The target is a ferritin/DPS domain-containing protein from Rhodospirillaceae, and our starting binder is a helical minibinder of 93 residues.

Here is the target: MSKRSNQDVATALGVLLADSYILALKTQNYHWNVVGSDFVQLHQLFGDQYEALSGAVDEVAERIRALGFPAPASFGEFTDRASVKSTAGHPPARDMITALRDDHLTVAKSAYAVIKAAESASDDSSADLATGRVTEHEKAAWMLTALLG

And here is the starting design: GKTEAQKELDELTEKLKKSYEELKEIAKRKGWSIEKFEKAYGKPPEMIPVMVEMAEEHYKDPEFMEALEKAPEQVRIRARHVIRKKIRKEKEQ

Backbone model:
């Protein structure tokens, strides 16, 4: 294991961290602001997804620190690194579901990038963490798709 | 209307189903259990782990692994990880 290989893993984790943080905030926004006939279901679902994302943020940041690198932790750093777009507003419930589904798929791609970097670095711990994140994001996207359909 | 992300998810689901059936048919011919394959069909969050588990168990079978190499990268990336981890642990004993 070289220090450069660990840097590549930390960089990929930084993207995953930024995506997870931005998605957590978007999910919390929709948890607060959703209205309509499906309010009870969506309020609970978005709340549960926010809590899961909030926990994931901590886990990813701590993994970056365990590799010996500072974790990015400012809105500017997250905006610069993330593939998930930070957006304002609270659209109709179906648009909230669509946006979150698409964002979970985006974050899953970021988690797969961590797995690739971690495998190249023989970093089982980062690959295991990212595998868990892929599983959760793909599951969330599938559930959100089912609500649309 | 479908977004580009939804179209990608639909395409992935169909590719996963195709690989799933091929791997299941190989497992059946080889006399391996197919119970897990039958339970998870059509559910991408469940199909991927089943294919990965089968790859970890049968990575020494060339026919199975040749078919696995045709699977979507979501399967291949995770299978490669678990196989390498298993081999590494065996060397430590």
């Amino acid at each position: 294991m070289s220090k450069r290989s660990n840097q590549d893993v930390a960089t990929a984790l930084g993207v995953l961290l930024a995506d997870s943080y931005i998605l957590a905030l978007k999910t919390q926004n929709y948890h607060w602001n959703v209205v309509g006939s499906d309010f009870v279901q969506l309020h609970q679902l978005f709340g549960d997804q926010y809590e899961a994302l909030s926990g994931a943020v901590d886990e990813v940041a701590e993994r970056i620190r365990a590799l010996g690198f500072p974790a990015p932790a400012s809105f500017g750093e997250f905006t610069d690194r993330a593939s998930v777009k930070s957006t304002a507003g609270h659209p109709p419930a179906r648009d909230m579901i669509t946006a979150l589904r698409d964002d979970h798929l985006t974050v899953a791609k970021s988690a797969y990038a961590v797995i690739k970097a971690a495998e190249s670095a023989s970093d089982d711990s980062s690959a295991d963490l990212a595998t868990g994140r892929v599983t959760e994001h793909e599951k969330a996207a599938w559930m959100l798709t089912a609500l649309l359909g | 209307g479908k977004t580009e992300a939804q179209k990608e998810l639909d395409e992935l689901t169909e590719k996963l189903k195709k690989s799933y059936e091929e791997l299941k048919e190989i497992a059946k011919r080889k006399g391996w259990s197919i119970e897990k394959f039958e339970k998870a069909y059509g559910k991408p969050p469940e199909m991927i782990p089943v294919m990965v588990e089968m790859a970890e168990e049968h990575y020494k079978d060339p026919e199975f692994m040749e078919a696995l190499e045709k699977a979507p990268e979501q399967v291949r990336i995770r299978a490669r990880h678990v196989i390498r981890k298993k081999i590494r642990k065996e060397k430590e004993q």

None of these binders has been made or tested, so every structure and binding effect is a computed prediction.

Let's see how the binder sits. At its N-terminal end, T3, A5, Q6 and L9 gather around the target's R101, D102 and L105, while E8 forms a salt bridge with target K109. P45, in binder helix 3, rests on target K139 and W142. Along binder helix 5, Q74, I77 and R78 surround target Y112. Then come the binder's H81, R84, K85 and R88, facing an acidic patch made of target E119, D124 and D128.

Each design is built on the best sequence so far, which we'll call the parent sequence.

## Design 1: E73Q

We begin in binder helix 5, where E73 only grazes target K116. Compared with the parent sequence, the binder carrying E73Q shows a predicted loss of affinity. It has no reliable pose, so we can't read off new contacts. Glutamine keeps roughly the same shape without the charge, which suggests that attraction to the lysine matters even with little direct contact. We keep the parent sequence.

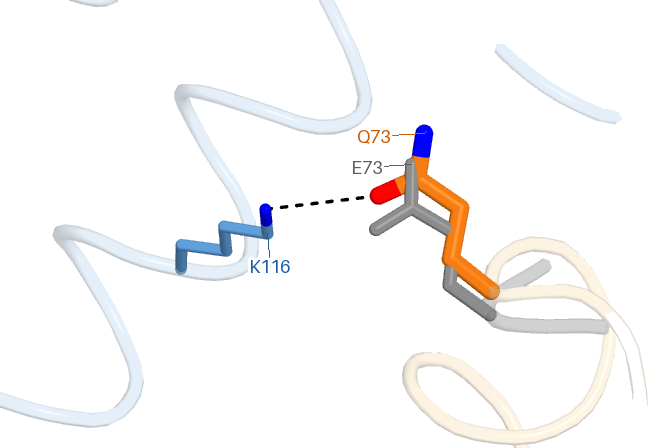
Binder change E73Q beside target K116, with the old side chain in gray, the new one in orange and target residues in blue. In every panel, a dashed line is a polar contact in that particular model; the text goes by what most predictions agree on, which may be fewer bonds.

## Design 2: Q74Y

Next door, the binder's Q74 lies against target Y112. The model's answer for Q74Y is impaired binding, and the binder's placement becomes uncertain. Aromatic rings can stack well, but perhaps this spot has no room for a rigid ring in place of a flexible glutamine. The change is dropped.

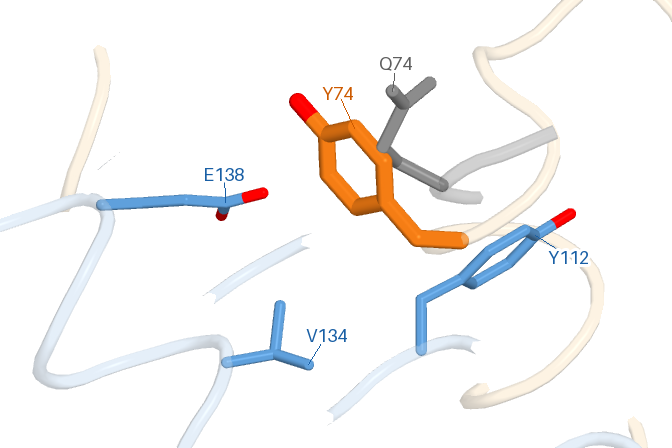
Binder change Q74Y with target Y112, V134 and E138.

## Design 3: I77D and R78Q

The binder's I77 nestles among target Y112, I115 and K116, and its neighbor R78 also leans on Y112. For binding, I77D with R78Q is predicted to be detrimental, and no dependable pose emerges. Aspartate would put a charge on a largely nonpolar surface, while glutamine would give up arginine's reach and charge. Either could be responsible, and we keep neither.

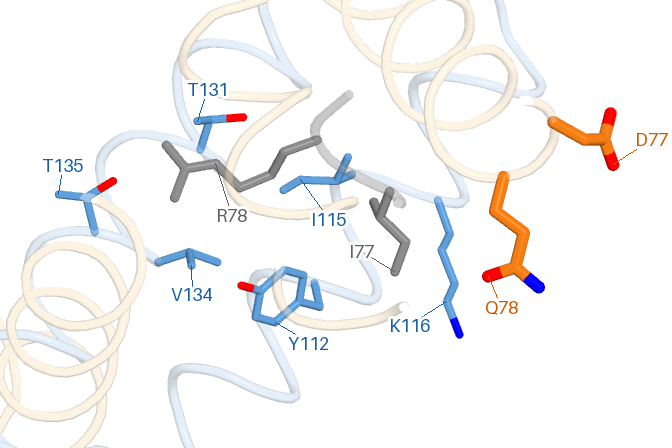
Binder changes I77D and R78Q laid onto the parent's pose, with target Y112, I115, K116, T131, V134 and T135.

## Design 4: E73W and Q74Y

Now large rings replace both the binder's E73, at the edge of target K116, and Q74, on target Y112. Given E73W and Q74Y, the variant is expected to fall short of the parent sequence. Again the model can't place it with confidence. Q74Y was unfavorable alone, so we can only say that tryptophan at 73 doesn't rescue it. Both are set aside.

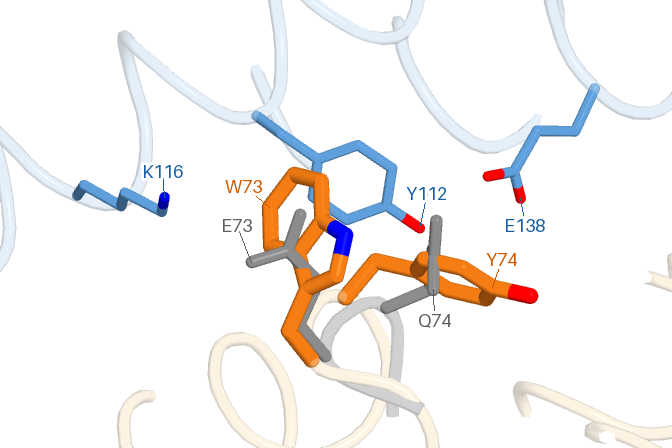
Binder changes E73W and Q74Y laid onto the parent's pose, with target Y112, K116 and E138.

## Design 5: P49L and H81Y

P49, in binder helix 3, has no lasting contact with the target. H81, in helix 5, hydrogen-bonds to target E119 and D128 and lies against E119 and A127. With P49L and H81Y, predicted binding improves over the parent sequence.

L49 just reaches target T135. Y81 keeps the contacts with A127 and D128, loses those with E119, and hydrogen-bonds to the backbone of target D124. Elsewhere, binder P45 gains contact with target E138 and binder R78 with target V134, while binder T3 stops packing on target D102. Tyrosine's longer reach may help, or removing a proline may let helix 3 settle differently. We can't separate the two, and both go forward.

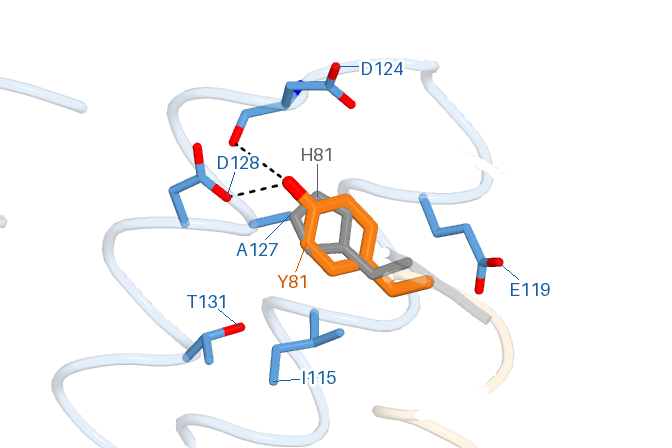
Binder change H81Y with target I115, E119, D124, A127, D128 and T131.

## Design 6: I48Q and I77V

I48, in binder helix 3, skims target E138, and I77 sits on target Y112, I115 and K116. Against the parent sequence, the binder carrying I48Q and I77V shows a large predicted loss of affinity, with no trustworthy pose. Valine is only one carbon smaller, but that might loosen a close fit. A polar residue at 48 might also disturb the binder's own packing. Neither change stays.

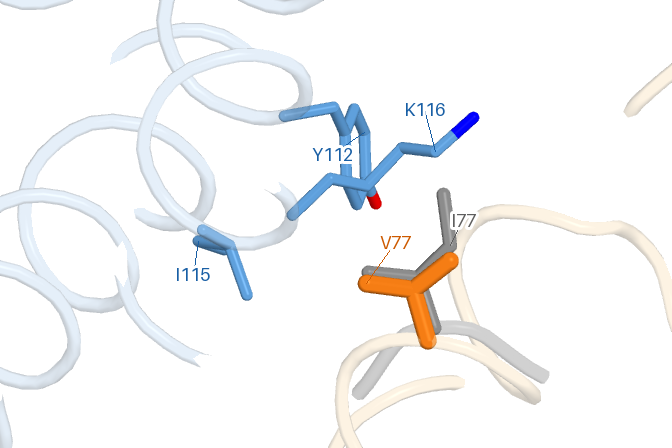
Binder change I77V with target Y112, I115 and K116.

## Design 7: T13Y and Y81H

T13, in binder helix 1, makes no persistent target contact. Binder Y81 touches target A127 and hydrogen-bonds to D128 and the D124 backbone. For T13Y with Y81H, the model gives improved binding.

Y13 brushes target W142 and T145. H81 holds on to A127 and D128 but lacks the backbone bond. The larger residue at 13 may extend the interface, although such light contacts hardly explain the gain, and neither change is isolated. This becomes the parent sequence.

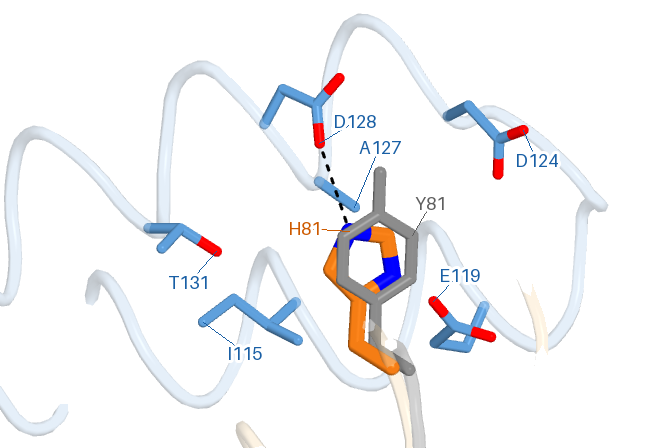
Binder change Y81H with target I115, E119, D124, A127, D128 and T131.

## Design 8: A5Q, Y41E and H81Y

A5, in binder helix 1, has only a glancing contact with target D102. Y41, in a binder loop, has no stable target contact, and H81 meets target A127 and D128. Together, A5Q, Y41E and H81Y are predicted to be beneficial.

Q5 lies against D102 and hydrogen-bonds to target T106, plausibly because glutamine reaches polar groups that alanine cannot. E41 still doesn't engage the target. Y81 keeps A127 and D128, regains the bond to the target's D124 backbone and rests on target E119. Notice that swaps in both directions at 81 have accompanied predicted gains, always with other changes, so we can't rank the two rings. All three changes go forward.

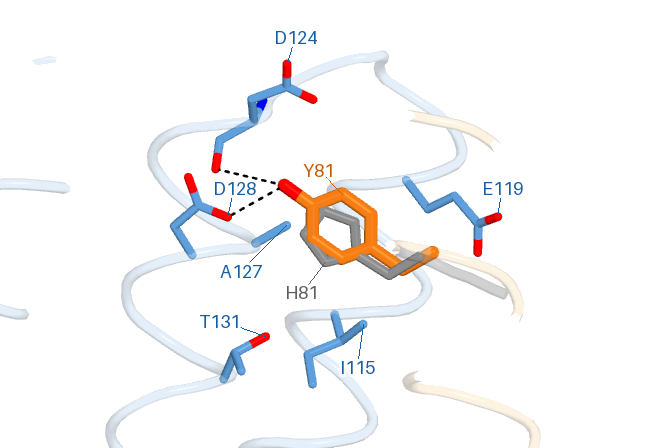
Binder change H81Y with target I115, E119, D124, A127, D128 and T131.

## Design 9: Y13H and K43L

The binder's Y13 lightly touches target W142 and T145, and K43, in a binder loop, lies against W142. Given Y13H and K43L, the variant is expected to fall far short of the parent sequence.

H13 grazes only W142, and L43 has no lasting target contact. Binder P45 also comes off target K139, and binder K85 stops packing on target D124. Lysine's long chain and positive charge can both suit a tryptophan ring, so losing it may matter, though the smaller ring at 13 could contribute. The parent sequence stands.

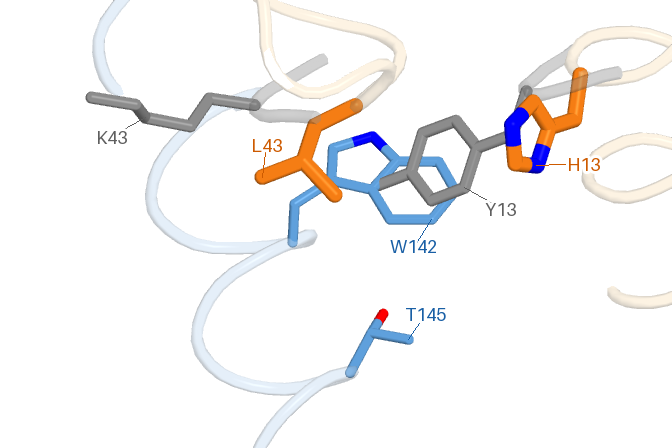
Binder changes Y13H and K43L with target W142 and T145.

## Design 10: P45E and R84N

The binder's P45 rests on target E138, K139 and W142, while R84 lies against target E119 and forms a salt bridge with it. With P45E and R84N, predicted binding deteriorates sharply.

Yet E45 touches the same residues, N84 hydrogen-bonds to E119, and binder L9 even gains contact with W142. So touching the target isn't enough. The likely costs are a lost salt bridge, a new negative charge beside E138, or the loss of proline's rigidity. We discard both changes.

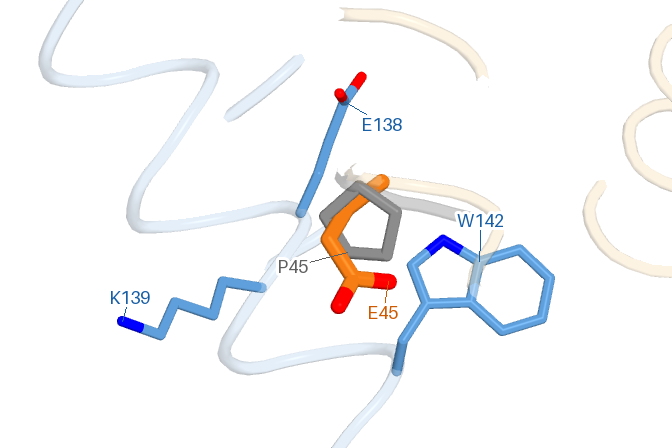
Binder change P45E with target E138, K139 and W142.

## Design 11: E8D and R78H

The binder's E8 pairs with target K109. Binder R78 by now lies across target Y112 and V134, hydrogen-bonds to T135 and forms a salt bridge with E138. Relative to the parent sequence, the binder carrying E8D and R78H shows a steep predicted loss of affinity, and its pose is unresolved. Both replacements are shorter, and histidine is mostly uncharged, so either salt bridge could plausibly be lost. Neither change is kept.

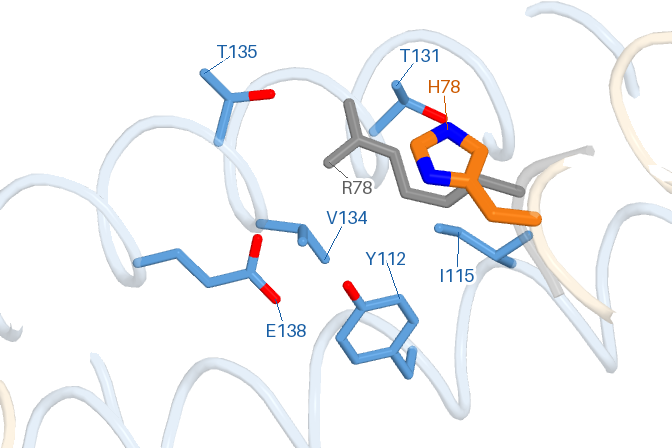
Binder change R78H laid onto the parent's pose, with target Y112, I115, T131, V134, T135 and E138.

## Design 12: F37L

F37, in binder helix 2, has no sustained contact with the target. For F37L, the model returns improved binding.

L37 doesn't engage the target either. The differences appear far along the chain, where binder T3 packs against and hydrogen-bonds to target D102, and binder Q6 trades its hydrogen bond to target R101 for packing. This change is isolated, so it earns the credit, but local contacts don't explain it. Perhaps leucine adjusts how the binder's helices fit together. We carry it forward.

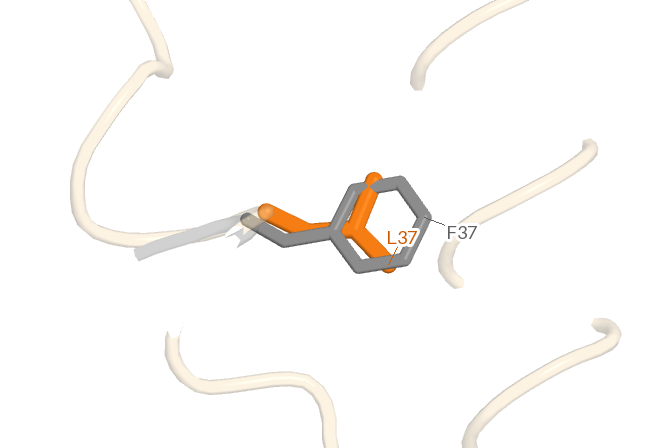
Binder change F37L, with no target residue close enough to be drawn.

## Design 13: I77D and Y81N

We return to the binder's I77, on target Y112, I115 and K116, and Y81, which covers target E119 and A127 and hydrogen-bonds to D128. I77D with Y81N is predicted to be strongly detrimental, leaving no reliable pose. Both put small polar groups where larger side chains covered the target, which probably strips packing from the middle of helix 5. We stay with the parent sequence.

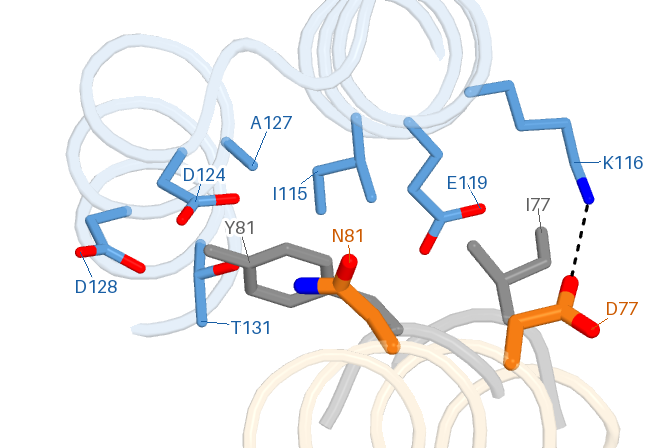
Binder changes I77D and Y81N with target I115, K116, E119, D124, A127 and D128.

## Design 14: E73R, I77V and R84L

In the parent sequence, binder E73 now forms a salt bridge with target K116, and binder R84 has one with target E119. Between them, I77 sits on target Y112, I115 and K116. Given E73R, I77V and R84L, the variant is expected to fall well below the parent sequence in binding, and the model can't settle on a pose. Arginine would face a like charge, valine would fill less space, and leucine can't pair with an acid. We can't divide the blame, and none is kept.

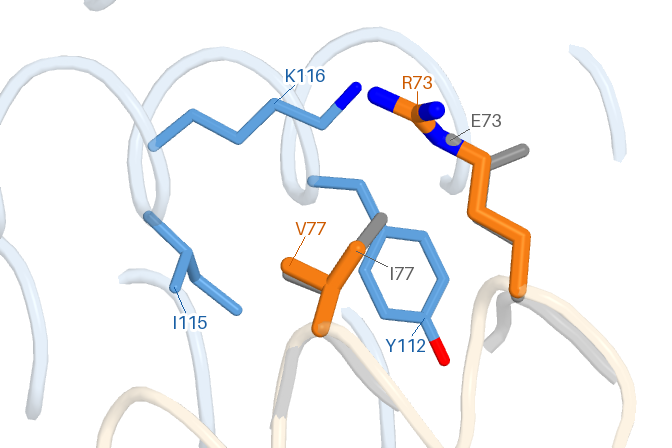
Binder changes E73R and I77V laid onto the parent's pose, with target Y112, I115 and K116.

## Design 15: L9S and E73M

L9, in binder helix 1, makes a hydrophobic contact with target L105, and binder E73 pairs with target K116. With L9S and E73M, predicted binding deteriorates greatly, and the pose is again uncertain. Serine offers little nonpolar surface, and methionine has no charge. This fits our inference from E73Q that the acid matters, though L9S may share the cost. Both are dropped.

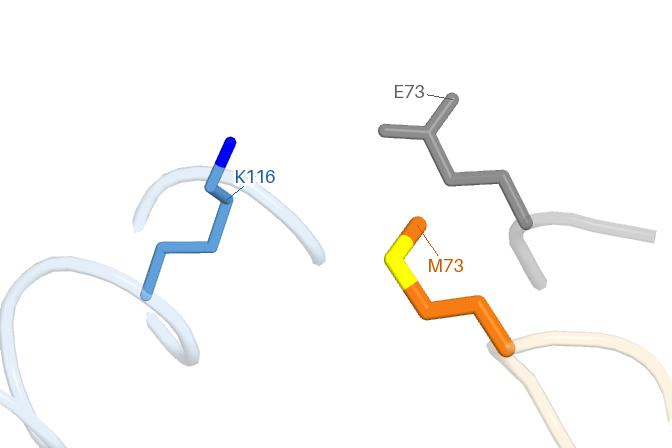
Binder change E73M beside target K116.

## Design 16: Q6V

Q6, in binder helix 1, lies along target R101. Compared with the parent sequence, the binder carrying Q6V shows a large predicted loss of affinity.

V6 scarcely reaches R101, and binder T3 no longer packs on target D102. Valine is short, branched and less comfortable in a helix, so it probably loosens this whole end of the interface. We keep the glutamine.

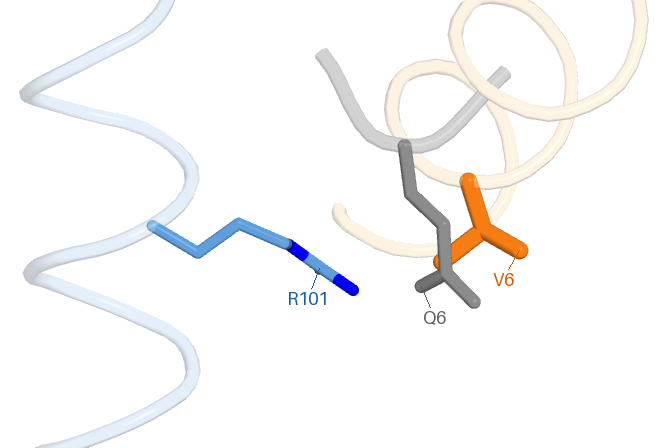
Binder change Q6V beside target R101.

## What this target wants

The best binder overall is design 12, which differs from the start by A5Q, T13Y, F37L, Y41E, P49L and H81Y. It is predicted to bind far better than the starting design, and its interface is modelled with confidence.

Here is its sequence: GKTEQQKELDELYEKLKKSYEELKEIAKRKGWSIEKLEKAEGKPPEMILVMVEMAEEHYKDPEFMEALEKAPEQVRIRARYVIRKKIRKEKEQ

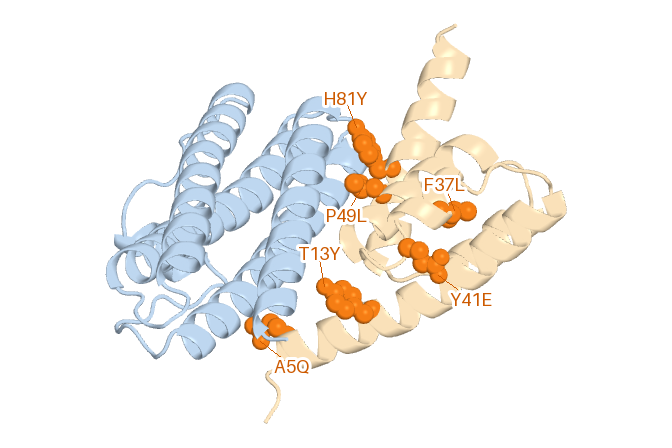
The whole final complex, with the target in pale blue, the binder in pale orange and side chains that differ from the start as orange spheres.

The predictions favor a binder whose helix 5 combines close packing with matched charges. That means isoleucine at 77 against target Y112, I115 and K116, glutamine at 74 on Y112, and a long arginine at 78 reaching target E138. At 81, a ring that can hydrogen-bond to target D128 fits, whether tyrosine or histidine. Around these, binder E73 pairs with target K116, while binder R80, R84, K85 and R88 meet the target's acidic E119, D124 and D128.

In helix 1, the favored binder has glutamines at 5 and 6 reaching target T106 and R101, glutamate at 8 for target K109, and leucine at 9 on target L105. Binder K43, P44 and P45 cover target W142, and leucine is preferred to phenylalanine at 37, away from the interface.

The clearest things to avoid, each tried alone, are neutralizing binder E73, putting tyrosine at 74 and shortening Q6 to valine. Combined changes also argue, less directly, against shrinking or charging I77, shortening or removing salt-bridge partners, and replacing L9, K43 or P45. Above all, the predictions favor side chains with the reach and charge to match their target partners.